# Binder design against a blue copper domain protein

The target is a blue (type 1) copper domain-containing protein from Actinomycetota.

Target sequence: MGITLKDFHIDNGSPSVTDGDVVIQVHNEAPATHEFVVVRTDLPADGLPLGPDGLSVNEDWLDGVGELNEVPAGTVGTLPLHLTPGRYVFFCNLDGHYLGGMHAVLEVSAGG

Starting minibinder: QRVVRYEMEVRGDSLVLTWEYASGRVVRQEVPDDERGRAILNAFLRLIGLSPEEVSEDLGASSPDEVVSKIVEMYRREGPAVFARMIERKERAQ

Folding the sequences together gives this model.
């Protein structure tokens, strides 16, 4: 499944998928390096808990599923995951990026 | 993540932004004229109800690279109420 990173938003071309093993391809089309973090949460994408700096998400309070610590400008990162049914949020956790709009939602349904 | 008050000052060619969330948490950030500073500024602007595009247009900036320096220039010319004036103009236009 394909994800595109821009300054400062995440375009999720597959907003819903069925559960199972997936490979996420994260295309960074921005001039800046970004992170790509995946959490499982029912919290609003714009309402994740912030860490001590008041800028970044506090990942310690969330159910982390996987991440790419670095997706350099103009590159494609690959993140294999096993997804169970539920709601997931993607975000970049570089200073100010999440608050600036770098988050997206994925809904995962049980395959039938 | 609702901001209830904020202050701005200039330090050299950088901004220093202080803001308080409704929770009472206070954040103070130096905003240098570089990619990291622009990301922090973008976040701050959205938190106080301004879009980076509106601010860029109000400043007459030709690119994102010019935004921090133009805010510093406006602060030095007109004082610290730069964003308050932009918010007032936006509210009157609605």

All structures and binding effects here are model predictions, and experiments might show something different.

1. R25E + R36S. The binder's Arg25, on strand 3, hydrogen-bonds to the backbone of target Leu50 and Gly51, while Arg36, on helix 1, forms a salt bridge with target Asp95. The variant is predicted to bind far more weakly than the starting design, which remains the incumbent. No reliable pose emerges. Glutamate cannot donate hydrogen bonds as arginine does, and serine is short and neutral, but either swap could be responsible.

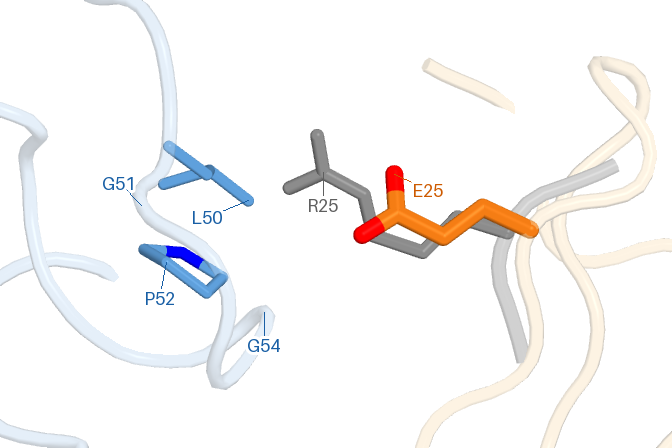
R25E overlaid on the incumbent's pose by Leu50, Gly51, Pro52 and Gly54, with the old side chain gray, the new one orange and target residues blue. Dashes in these pictures mark polar contacts in a single prediction; a bond that most other predictions lack is treated as absent in the text.

2. A39Y. Ala39, on helix 1, rests against the target's Phe8. Predicted binding is much weaker, and the complex has no dependable arrangement. A tyrosine ring probably needs more room than this spot offers.

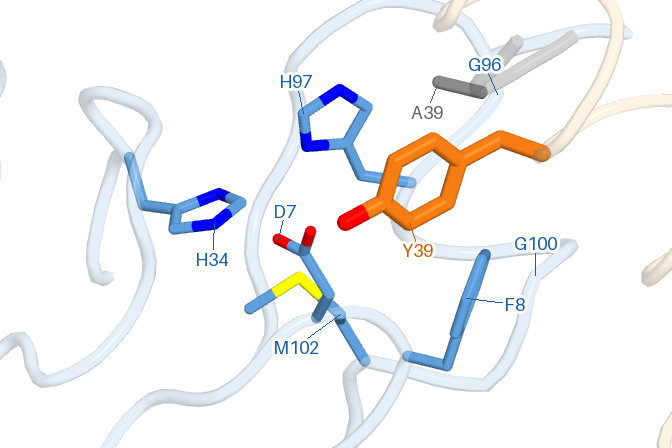
A39Y with target Asp7, Phe8, His34 and His97.

3. I40N. The next helix residue, Ile40, packs against target Leu55. With asparagine, the binder is predicted to bind far more weakly and has no well-defined placement. A polar amide likely suits these greasy surroundings poorly, and asparagine is also a weaker helix former.

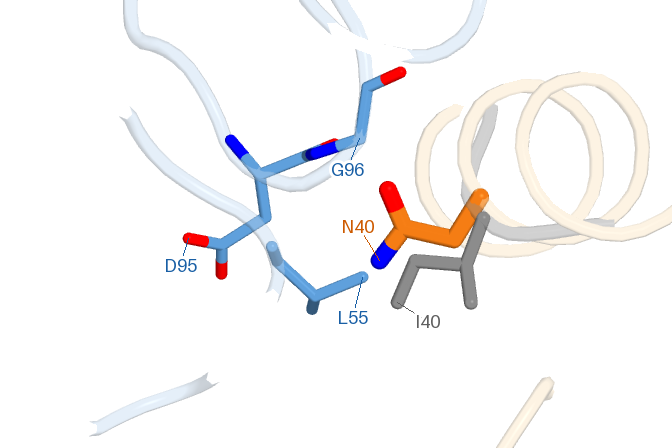
I40N superimposed on the incumbent's pose, near target Leu55, Asp95 and Gly96.

4. R25E + A43W. Arg25 bonds to the target backbone at Leu50 and Gly51, and Ala43 in helix 1 lies against target Gly96 and Leu99. The prediction is for much weaker binding, with the docking left uncertain. Alanine against glycine implies a close approach that an indole could obstruct, though the glutamate may contribute too.

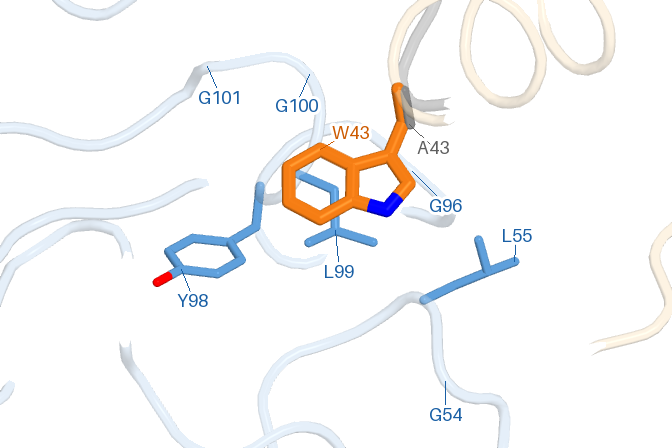
A43W overlaid on the incumbent's pose, among target Leu55, Gly96, Leu99 and Gly100.

5. E35K. Glu35, early in helix 1, only grazes the target's Pro31 and Ala32. This charge reversal is predicted to bind far more weakly, and no trustworthy complex forms. Such slight contacts do not explain so large a loss.

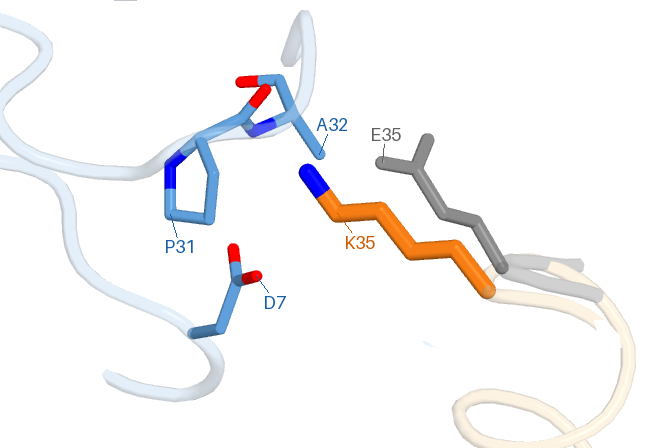
E35K placed on the incumbent's pose, beside target Asp7, Pro31 and Ala32.

6. A39E. Ala39, the neighbor of target Phe8, now becomes an acid. Modelled binding is much weaker, with no settled orientation. Glutamate adds both length and charge beside an aromatic ring. Since neutral tyrosine also fares badly, size may be the shared problem.

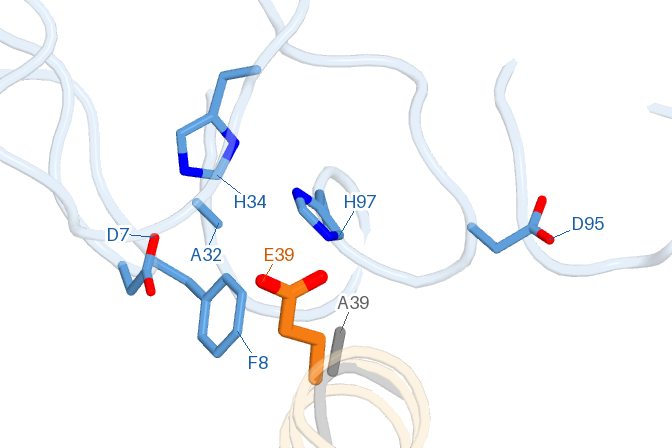
A39E superimposed on the incumbent's pose, with target Asp7, Phe8, Asp95 and His97.

7. E35K + L47Y. Glu35 brushes target Pro31 and Ala32, and Leu47, farther along helix 1, packs against target Leu99. Together the swaps are predicted to weaken binding greatly, leaving the binder's position unclear. E35K does that alone, so we learn little about the tyrosine.

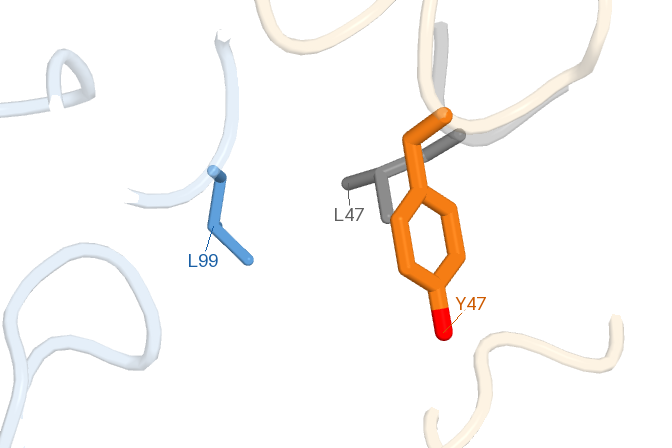
L47Y overlaid on the incumbent's pose, next to target Leu99.

8. G37N + A39D. In helix 1, Gly37 makes no consistent contact with the target, whereas Ala39 meets its Phe8. The pair is predicted to bind much more weakly and yields no credible pose. Aspartate fits the pattern of larger, more polar residues faring poorly at 39, but Asn37 could also disturb the binder's fold.

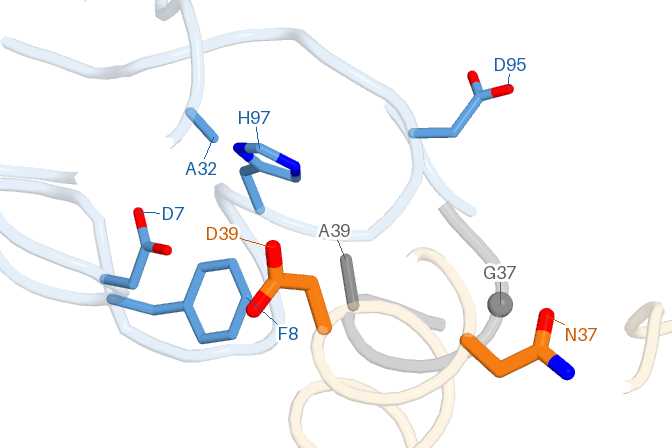
A39D and G37N placed on the incumbent's pose, near target Asp7, Phe8, Ala32 and Asp95.

9. Q1F + A43P. The binder's N-terminal Gln1 hydrogen-bonds to the backbone of target Leu48 and leans on Leu50 and Leu99. Ala43 contacts target Gly96 and Leu99. Far weaker binding is predicted, and the docking is unresolved. Proline lacks the backbone NH that a helix needs, making it the natural suspect, although phenylalanine also gives up glutamine's amide.

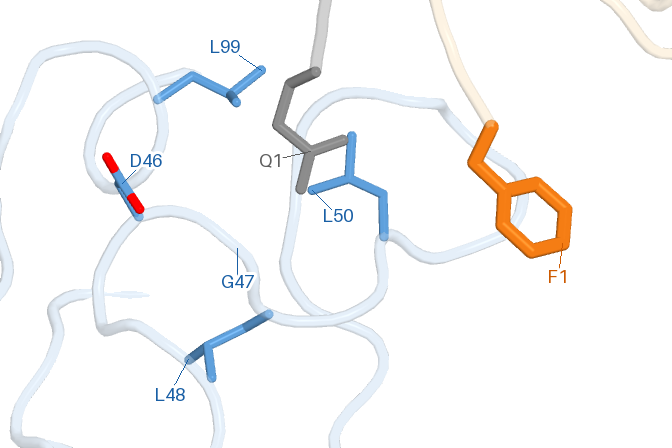
Q1F superimposed on the incumbent's pose, with target Leu48, Leu50 and Leu99.

10. I40M + A43M. Binder Ile40 touches target Leu55, and Ala43, a helical turn away, touches Gly96 and Leu99. The double methionine variant is predicted to bind much more weakly, without a convincing placement. Both positions stay nonpolar, so shape is the likelier issue, perhaps the extra length at 43.

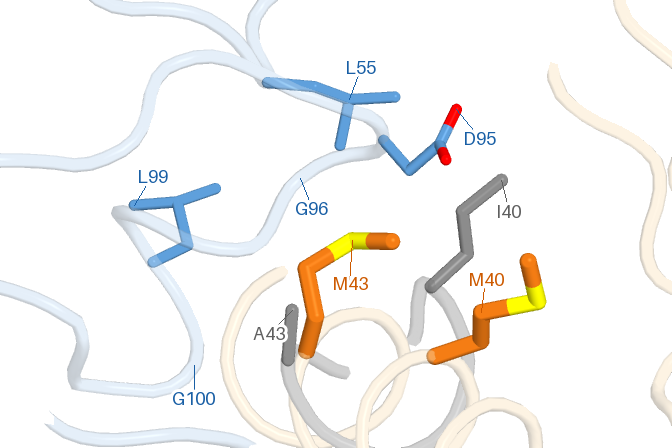
A43M and I40M with target Leu55, Asp95, Gly96 and Leu99.

11. A43V. Here Ala43 changes alone, at its contact with target Gly96 and Leu99. Predicted binding falls sharply, and no reliable complex appears. Even valine seems too bulky, and its branched side chain is less comfortable in a helix. A tight fit would also account for the tryptophan and methionine variants.

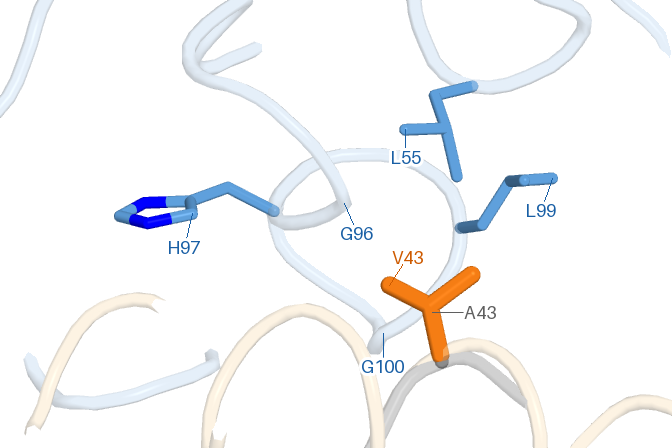
A43V overlaid on the incumbent's pose, facing target Gly96, Leu99 and Gly100.

12. L47V. The binder's Leu47 makes a hydrophobic contact with target Leu99. The valine version is predicted to bind far more weakly, with its orientation in doubt. The shorter side chain may fail to reach Leu99, or may support the helix less well.

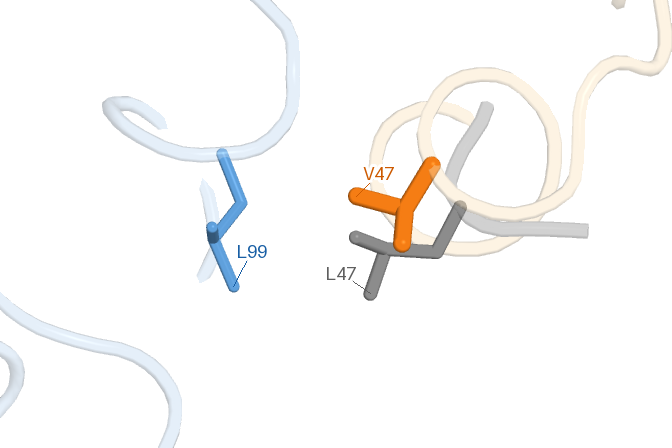
L47V placed on the incumbent's pose, opposite target Leu99.

13. Y21L + R36K. Tyr21, on strand 2, lies against target Leu50 and Gly54 and hydrogen-bonds to the Gly54 backbone. Arg36 pairs with target Asp95. Binding is again predicted to be much weaker, and no pose can be trusted. Lysine keeps the charge while leucine loses both ring and hydroxyl, which points toward position 21 without isolating it.

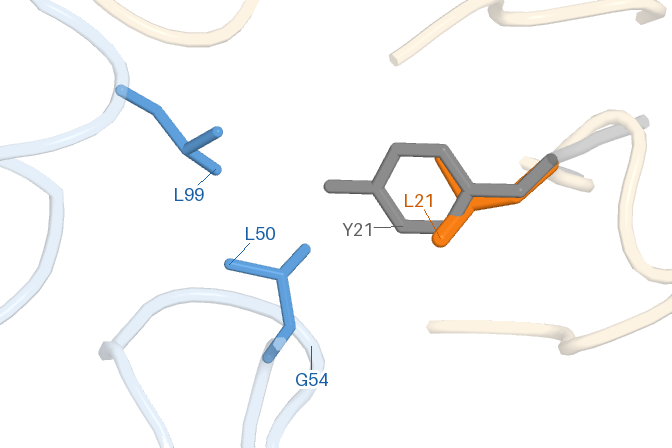
Y21L superimposed on the incumbent's pose, by target Leu50, Gly54 and Leu99.

14. R36H. This swap replaces only Arg36, the salt-bridge partner of target Asp95. The variant is predicted to bind more tightly and becomes the incumbent. His36 makes just glancing contact with Asp95. Elsewhere, binder Val27 gains target Leu55 and Ile40 gains Asp95, while Gln1 loses Leu99. The salt bridge is evidently dispensable, so its loss is an unlikely explanation for step 1. A shorter, mostly neutral side chain may let the neighboring surfaces settle together better.

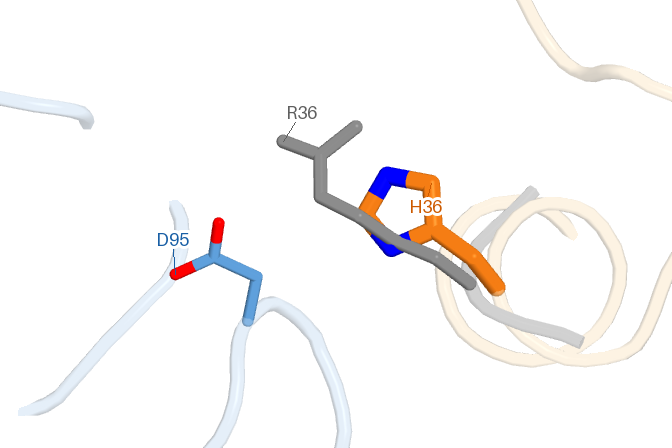
R36H beside target Asp95.

15. R25E + R46F. In the His36 incumbent, Arg25 hydrogen-bonds to the backbone of target Gly51. Arg46, on helix 1, bonds to the backbone of target Gly100 and lies across Gly100 and Gly101. The result is a predicted steep drop in binding, with no dependable docking. Phenylalanine cannot supply that hydrogen bond, but every variant carrying Glu25 has fared badly, so the cause stays ambiguous.

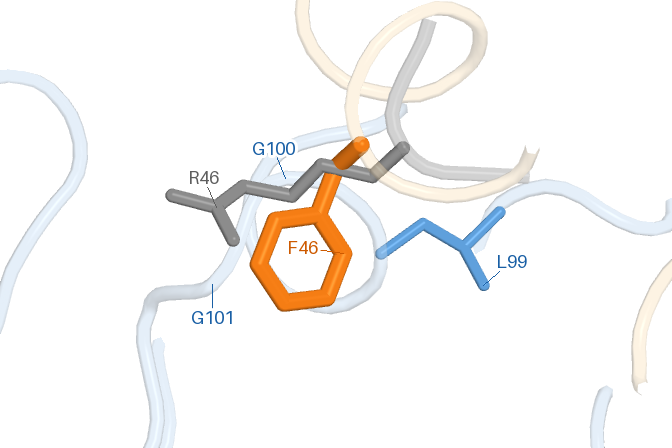
R46F with target Leu99, Gly100 and Gly101.

16. V27Y + N42E. Val27, on strand 3, packs against target Gly54 and Leu55, and Asn42, on helix 1, against target Phe8. This combination is predicted to bind far more weakly and leaves the complex ill-defined. Tyrosine could crowd the target loop, or glutamate could bring an unwelcome charge near Phe8.

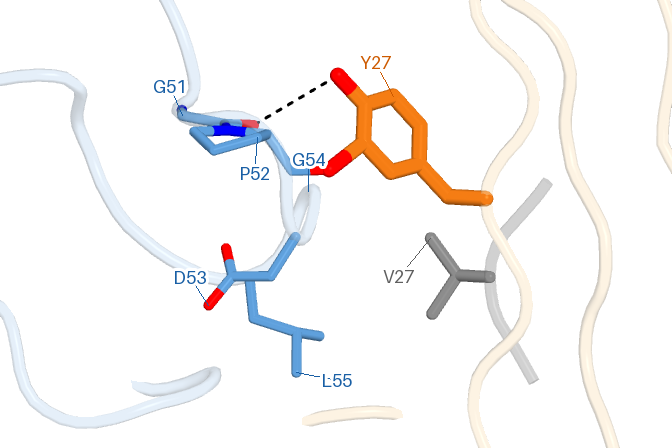
V27Y alongside the target loop from Gly51 to Leu55.

17. R25M + Q29A. Both positions are on strand 3, where Arg25 bonds to the backbone of target Gly51 and Gln29 touches target Leu55. Tighter binding is predicted, and this becomes the incumbent, with His36 retained. Met25 skims target Gly51, Pro52 and Gly54, Ala29 has no lasting contact, and Ile40 loses its packing on Leu55 and Asp95. These contacts do not explain the gain. Removing polar groups beside a partly hydrophobic loop may help, but neither swap can take the credit alone. Arginine's hydrogen bond is apparently optional, so any harm from Glu25 more likely comes from its negative charge.

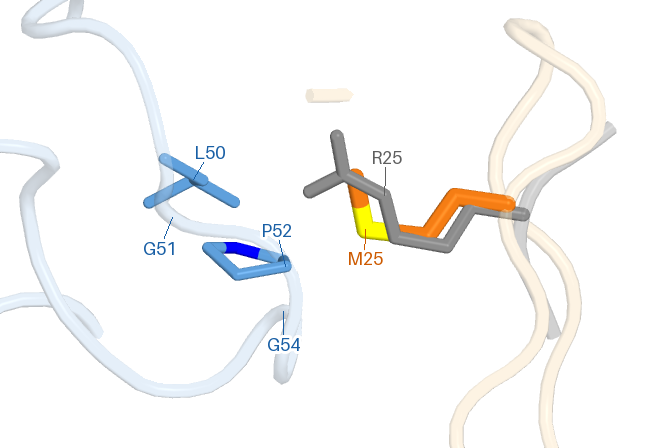
R25M near target Leu50, Gly51, Pro52 and Gly54.

18. E35A + E53D. Binder Glu35 now packs against target Ala32 and sits close to the like-charged Asp7. Glu53, on helix 2, has no regular contact with the target. Predicted binding is essentially unchanged, so the incumbent stays. Neither new residue engages the target consistently. Relief of repulsion may offset the lost packing, or both may matter little.

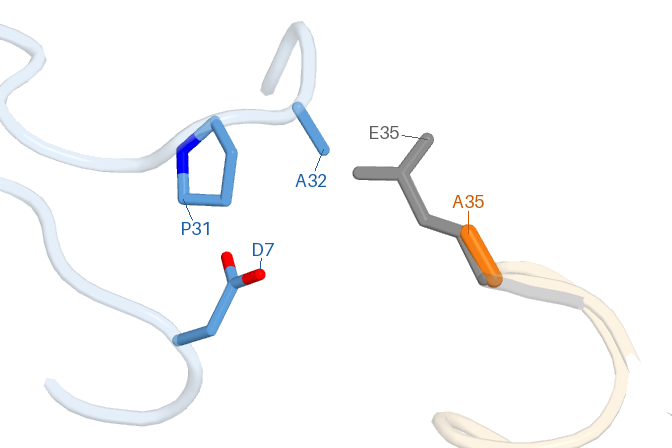
E35A with target Asp7, Pro31 and Ala32.

19. A43V. The swap returns on the current incumbent, where Ala43 still lies against target Gly96 and Leu99. Once more the variant is predicted to bind far more weakly and lacks a reliable pose. The changes elsewhere do not appear to have made room for valine.

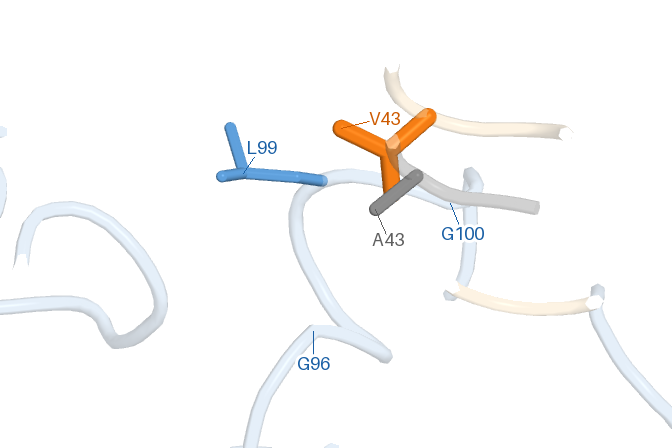
A43V against target Gly96, Leu99 and Gly100.

The best design is the one from step 17, carrying R25M + Q29A + R36H. It has a confidently modelled interface and is predicted to bind far more tightly than the start.

Final sequence: QRVVRYEMEVRGDSLVLTWEYASGMVVRAEVPDDEHGRAILNAFLRLIGLSPEEVSEDLGASSPDEVVSKIVEMYRREGPAVFARMIERKERAQ

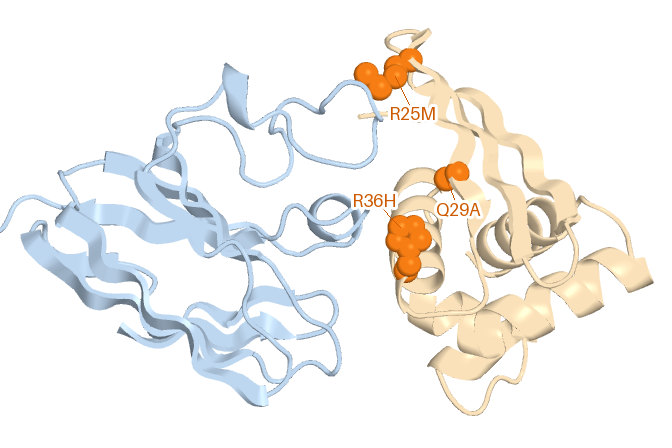
The final complex, with the target pale blue, the binder pale orange and the side chains that differ from the start as orange spheres.

Against this target, the predictions favor a binder helix that approaches closely. Alanine suits position 39, against target Phe8, and position 43, against Gly96 and Leu99, while leucine at 47 reaches Leu99. Asn42 meets Phe8 and, like Arg46, hydrogen-bonds to the Gly100 backbone, though neither was changed alone.

The binder's strands hold the target loop from Leu50 to Leu55 with aromatic and nonpolar side chains. Trp19 and Val27 meet Leu55, and Tyr21 covers Leu50 and Gly54 while bonding to the Gly54 backbone. At the margins, the predictions prefer histidine to arginine at 36, and Met25 with Ala29 to the original polar pair.

They argue against anything larger than alanine at 39 or 43, asparagine at 40, valine at 47, lysine at 35 and, less certainly, glutamate at 25. Although the target has aspartates around this site, the predictions favor a snug, largely nonpolar fit over charge pairing.